Shaping a minibinder for a methyltransferase DNA-binding domain

A phenylalanine sits at the very end of the target chain, offering a binder both an aromatic ring and the backbone of a loop. It closes a leucine-rich tail, which joins several other stretches of helix and loop to form a largely hydrophobic site. The target is a bacterial protein containing a methylated-DNA-[protein]-cysteine S-methyltransferase DNA-binding domain.

Target sequence: MSIESSPVPLNKTARIEAIIALIPAGRVVSYGQVADLAGLPGRARLVGKVLRETDKVLPWHRVLGAAGTISLPKGSPSFAEQTGRLQREGVVVIGGRVRMKEWQWQPDLAELLFLLPF

The binder has 81 residues and meets this site with its first and fourth helices.

Starting sequence: SYRRMAKLLARVLIKEFPKYAKDHAAIYEATKAGDLKEAIRLTEAVMKKVTNEKEFYILDWIRRVLVYMLENPGVDKGDDQ

Predicted starting complex, target first:
């Protein structure tokens, strides 16, 4: 066996960061989708925690609530920054929401697996 | 959907890691049939045999998805999309 059955952590933070780093400009994902792609189904809240705590420069603005909502307080500087970043990438944002049906990243899983460092 | 995801991952294993292709195919078929306990059993069994690190991580990913489905009946309702 090439892996010694290392207990915890399974580099959950690194998996989440790697997925987020791969989101293309002009595409968005939900927190739940990041968790799913990181092999951590049900861990959407952990994705939020990683984004709040990470020291890496990541395209955090491409991660939205399940309904395509910007989860930051409306009217806050952070809300405006996320909106502006998405708009500069060509994403349509209306009333703090993005139509996930139109803008959601749909990666090929086989391709994604070969891009990931783990 | 989680079932679809587990099936796609199993197909990647069949294609890219042929040494245990029969084991991977069995996982695929059990998943397709919705036999989550059997799919988990088969996945864990082959995880004990594989030595390739990427192969092991994909199997562990499948296992986590299948366990989540077993623990959360009905979670795949949106997979009808």

Each design mutates the working design, meaning the best one so far. All structures and outcomes here are computed predictions, and none has been measured.

The first design changes W to F at position 61, in the binder's fourth helix. The tryptophan lies against the target's L37, G39 and L113 and donates a hydrogen bond to the backbone of D36. The variant is predicted to bind better. The binder shifts, and F61 gives up the hydrogen bond but keeps the other contacts and adds A38. The smaller ring probably lets the surfaces settle together more snugly. This mutation is carried forward.

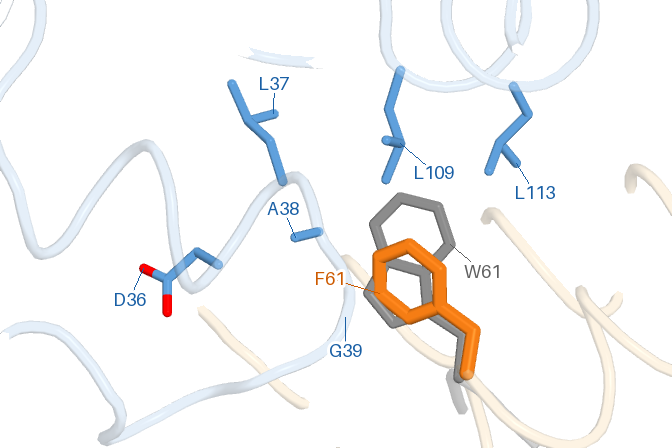
W to F at position 61, with the old side chain gray, the new one orange and target residues, including D36, L37 and L113, blue. In every panel, a dashed line is a polar contact in that particular model; the text follows the consensus of the predictions, so the two can differ.

Next comes E to Q at position 53, on the same helix, where the glutamate has no consistent partner. When this enters the working design, predicted binding improves. Q53 touches the target's P7 and hydrogen bonds to the backbone of V8. Shedding a negative charge beside this nonpolar loop may be what helps. The glutamine is kept.

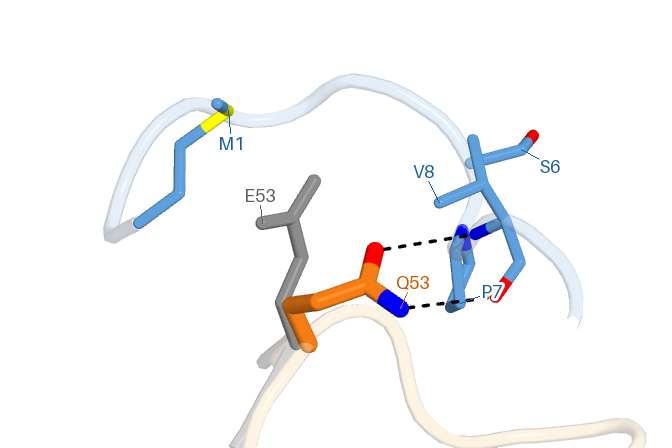
E to Q at position 53, with target residues S6, P7 and V8.

Y to F at position 57 removes the hydroxyl from a fourth-helix ring that rests on the target's L10 and F118. Modelled binding is about level with the working design. F57 contacts R15, L113, L116 and F118, suggesting that the ring can fill this space without its hydroxyl. The tyrosine stays.

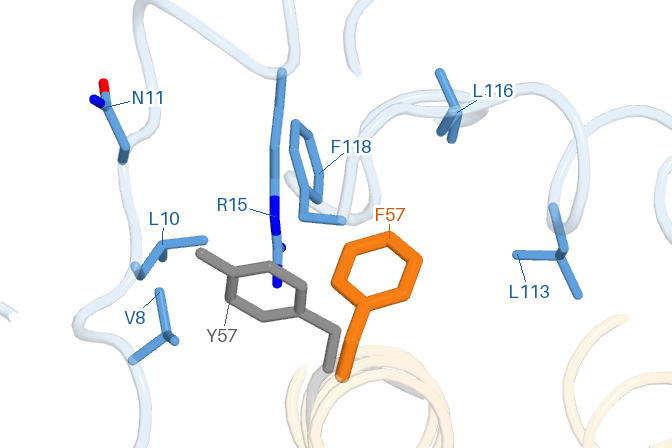
Y to F at position 57, with target residues L10, R15, L113, L116 and F118.

Farther along that helix, Y to M at position 68 replaces a ring lying over the target's P41 and G42. The consequence is weaker predicted binding. M68 reaches only P41, and the binder's F61 loses touch with A38. A flat ring likely covers a proline and glycine loop better than a flexible chain does.

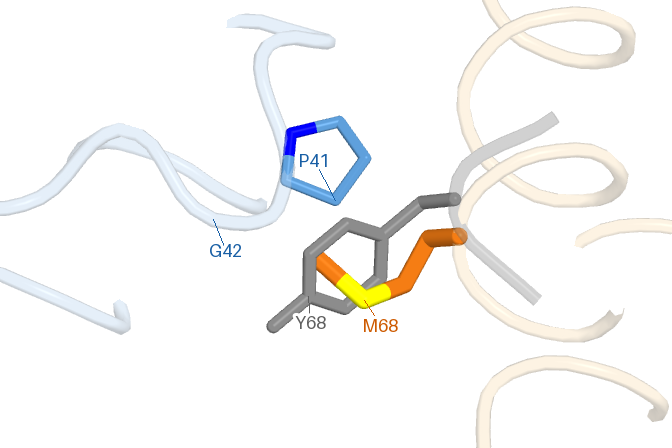
Y to M at position 68, with target residues P41 and G42.

One design pairs two first-helix mutations, Y to L at position 2 and L to I at position 9. Y2 hydrogen bonds to the target's D36 and leans on D36 and P41, while L9 touches L109 and L113. This variant is expected to bind worse. I9 keeps the same partners, but L2 retains only P41. Losing D36 is a plausible cause, although the two mutations cannot be judged separately here. Neither is kept.

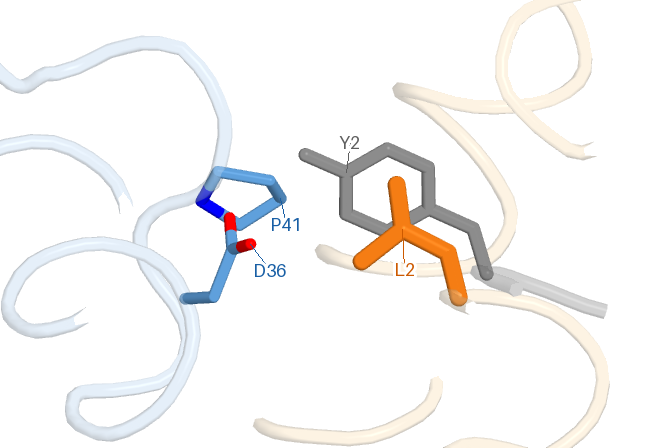
Y to L at position 2, with target residues D36 and P41.

K to I at position 54 alters the fourth helix where it meets the target's tail. The lysine hydrogen bonds to the backbone of L113 and L116 and lies against F114 and F118. With this mutation in place, predicted binding is greatly weakened. The binder can no longer be placed reliably, so its new contacts are unknown. Lysine seems to do two jobs, laying its carbon chain along the rings and offering its amine to the backbone, and isoleucine has no such amine.

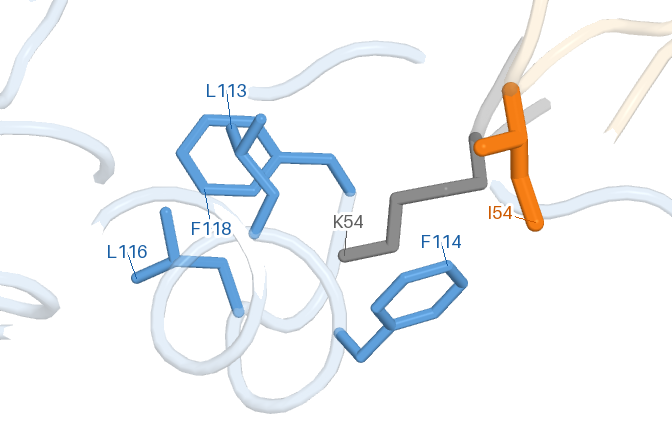
K to I at position 54, with target residues L113, F114, L116 and F118.

Y to I at position 2, made alone, replaces the tyrosine that engages the target's D36 and P41. Computed binding falls far below that of the working design. Like leucine, isoleucine touches only P41, which supports the idea that a short hydrocarbon side chain cannot replace tyrosine's reach and hydrogen bond.

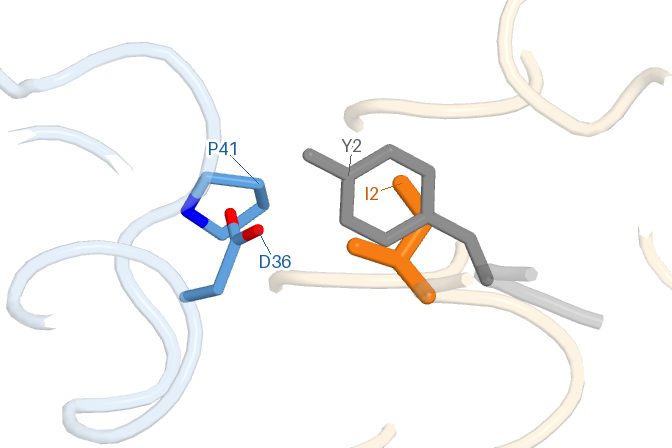
Y to I at position 2, with target residues D36 and P41.

Y to L at position 57 exchanges the ring beside the target's L10 and F118 for a branched side chain. The result is a large loss of predicted binding, with no trustworthy arrangement of the complex to inspect. Since phenylalanine is tolerated, the size or flatness of a ring probably matters beyond simple hydrophobicity.

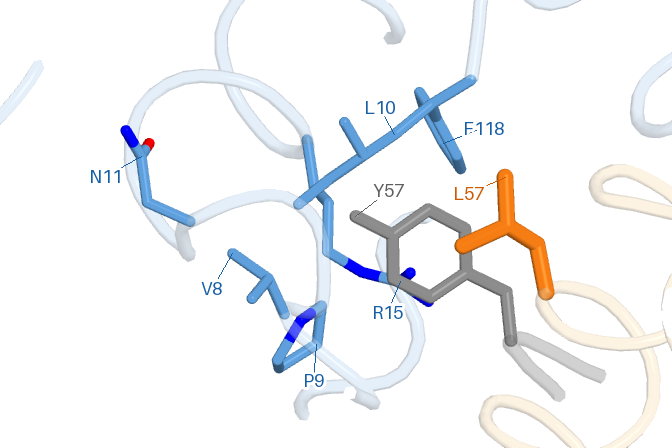
Y to L at position 57, with target residues P9, L10, R15 and F118.

Y to P at position 57 takes the same ring away from L10 and F118. The proline variant is predicted to bind worse. P57 touches only F118, and the binder's Q53 and K54 lose their hydrogen bonds to the target's V8 and L113, respectively. The missing ring is again a likely cause, though the contacts do not explain why proline, usually awkward in a helix, costs less than leucine.

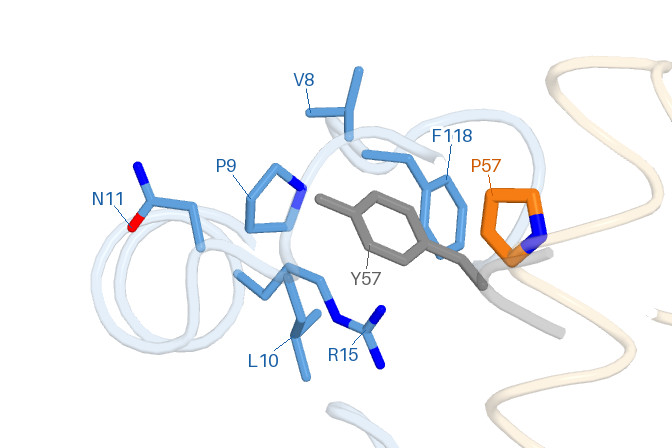
Y to P at position 57, with target residues V8, L10 and F118.

F to L at position 61 changes a side chain surrounded by the target's L37, A38, G39, L109 and L113. Once leucine is introduced, modelled binding weakens sharply. Only the contact with G39 remains. Leucine appears too small to bridge the two target helices, as both phenylalanine and tryptophan do.

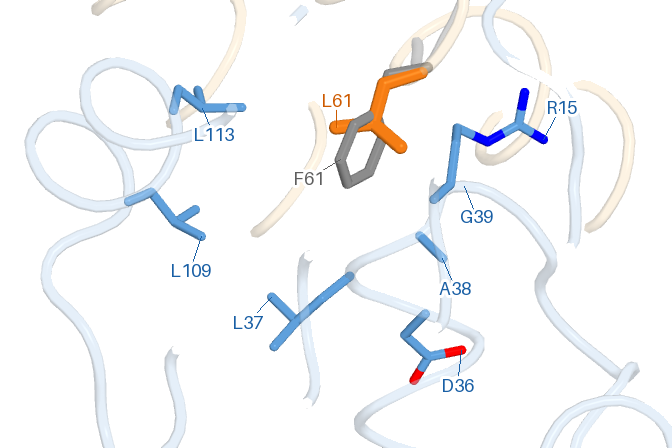
F to L at position 61, with target residues L37, A38, G39, L109 and L113.

Y to R at position 2 puts a positive charge where tyrosine meets the target's D36 and P41. Predicted binding is far down against the working design. R2 forms a salt bridge with D36 but leaves P41, and the binder's Q53 and K54 each lose a hydrogen bond to the target backbone. Of the residues tried here, only tyrosine engages both D36 and P41, which may explain its advantage.

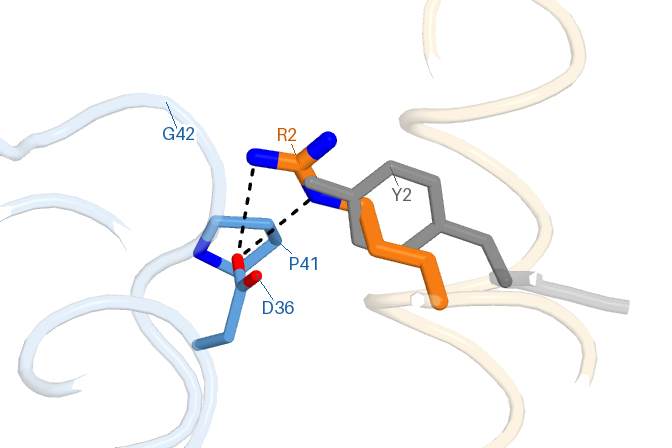
Y to R at position 2, with target residues D36, P41 and G42.

Back on the fourth helix, F to L at position 56 replaces a ring touching the target's P7. The effect is stronger predicted binding. L56 meets the target's L10, as does the binder's D60, while Q53 moves from P7 and V8 to P9. A smaller side chain may let this loop fit differently along the helix. The leucine joins F61 and Q53 in the working design.

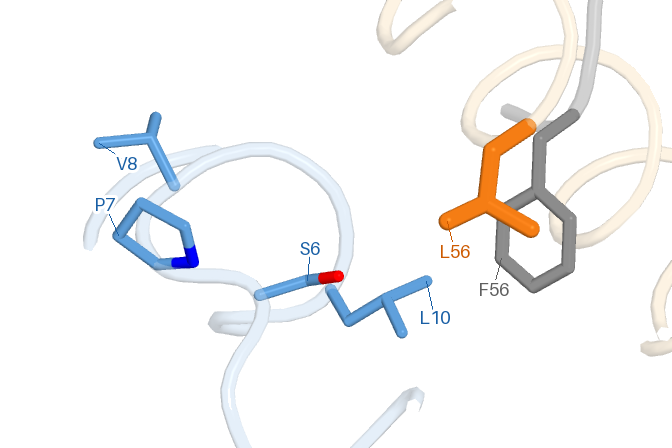
F to L at position 56, with target residues S6, P7, V8 and L10.

V to M at position 65 lengthens a fourth-helix side chain that touches the target's P41. This variant is computed to bind worse. M65 keeps P41 and adds G39, so the contacts alone do not explain the loss. Holding a long, flexible chain still may cost more than the added contact repays.

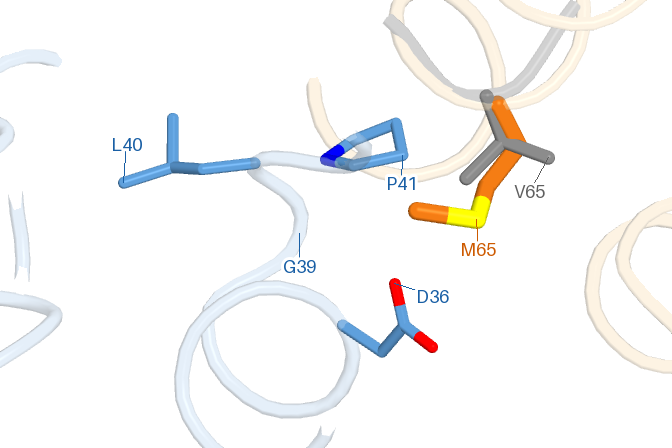
V to M at position 65, with target residues G39, L40 and P41.

Q to S at position 53 shortens the residue now resting on the target's P9. When serine goes in, predicted binding is essentially unchanged. S53 only grazes P9 and F118, which suggests that close packing matters less here than the absence of glutamate's charge. The working design keeps Q53.

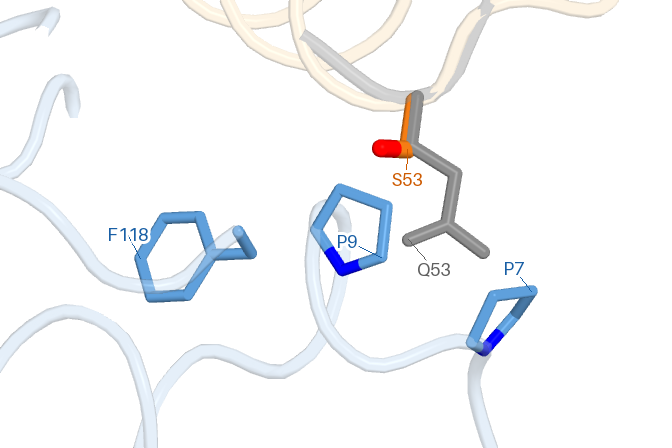
Q to S at position 53, with target residues P7, P9 and F118.

Another design combines E to K at position 16, in the first helix, with Q to K at position 53. The old residues touch the target's F114 and P9, respectively. Predicted binding is up on the working design. Each lysine keeps its predecessor's partner, while nearby contacts rearrange: the binder's L56 moves from L10 to V8, Y57 picks up L10, and the first helix loses some leucine packing. Added positive charge might suit the acidic groups near both ends of the target chain, but neither mutation can be credited alone. Both are carried forward.

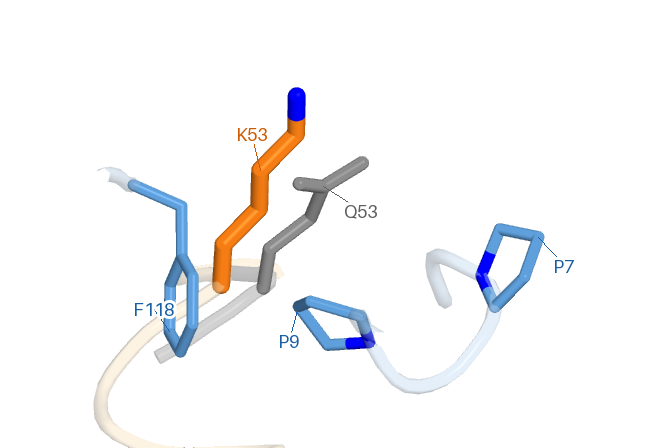
Q to K at position 53, with target residues P7, P9 and F118.

T to Y at position 51 enlarges a binder loop residue that makes no lasting contact with the target. The upshot is that predicted binding holds about steady. Y51 merely brushes the target's S6, probably too peripheral a contact to matter. The threonine stays.

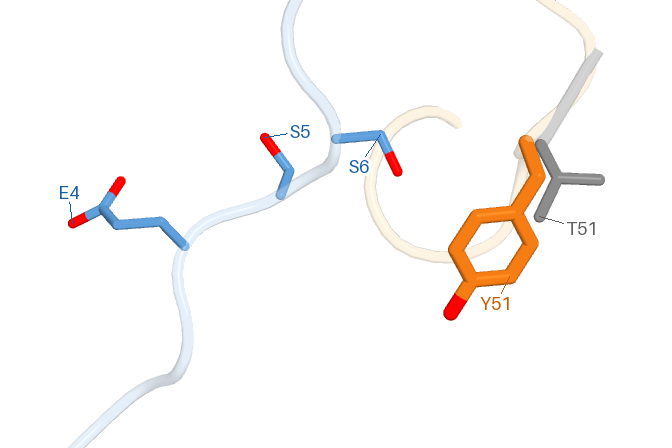
T to Y at position 51, with target residues E4, S5 and S6.

K to I at position 54 comes up again in the updated working design, where the lysine hydrogen bonds to the backbone of the target's L113 and L116 and presses against L113, F114 and F118. The variant is predicted to bind far worse. Once more, no dependable model of the complex emerges. The new lysine next door apparently cannot compensate, pointing to a need for precisely placed hydrogen bonds.

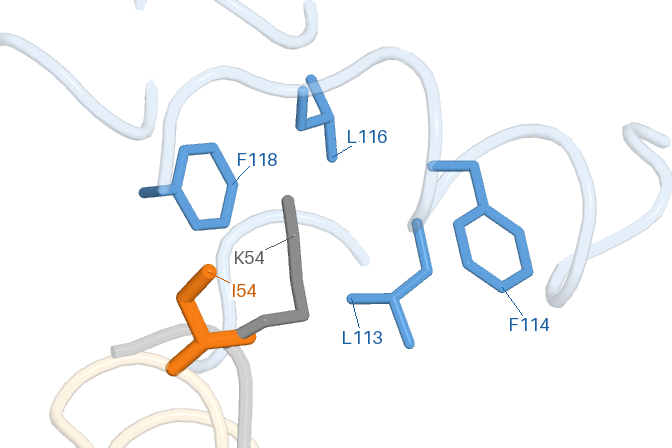
K to I at position 54, beside the target's L113, F114, L116 and F118.

The best design overall differs from the start by E to K at positions 16 and 53, F to L at position 56 and W to F at position 61. It is predicted to bind far better than the starting sequence, and its interface is modelled with confidence.

Final sequence: SYRRMAKLLARVLIKKFPKYAKDHAAIYEATKAGDLKEAIRLTEAVMKKVTNKKELYILDFIRRVLVYMLENPGVDKGDDQ

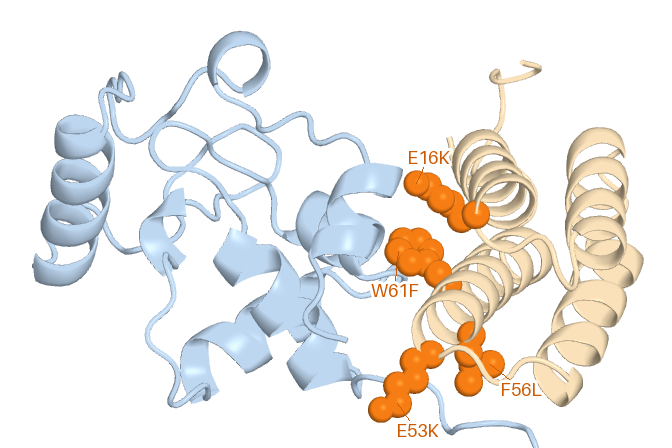
The final complex, with the target pale blue, the binder pale orange and side chains that differ from the start as orange spheres.

For this target, the predictions favor aromatic packing secured by well-placed hydrogen bonds. Binder positions 2, 54, 57 and 61 are the most sensitive. They call for tyrosine at 2 to engage the target's D36 and P41, lysine at 54 to hold the backbone of the tail, tyrosine or phenylalanine at 57 beside F118, and phenylalanine at 61 between L37 and L113. Around that core, the predictions prefer tyrosine to methionine at 68, leucine to phenylalanine at 56 and valine to methionine at 65, along with lysines at 16 and 53, tried only as a pair. They discourage glutamate at 53, isoleucine at 54, aliphatic replacements for the core rings, and trading the tyrosine at 2 for an arginine salt bridge.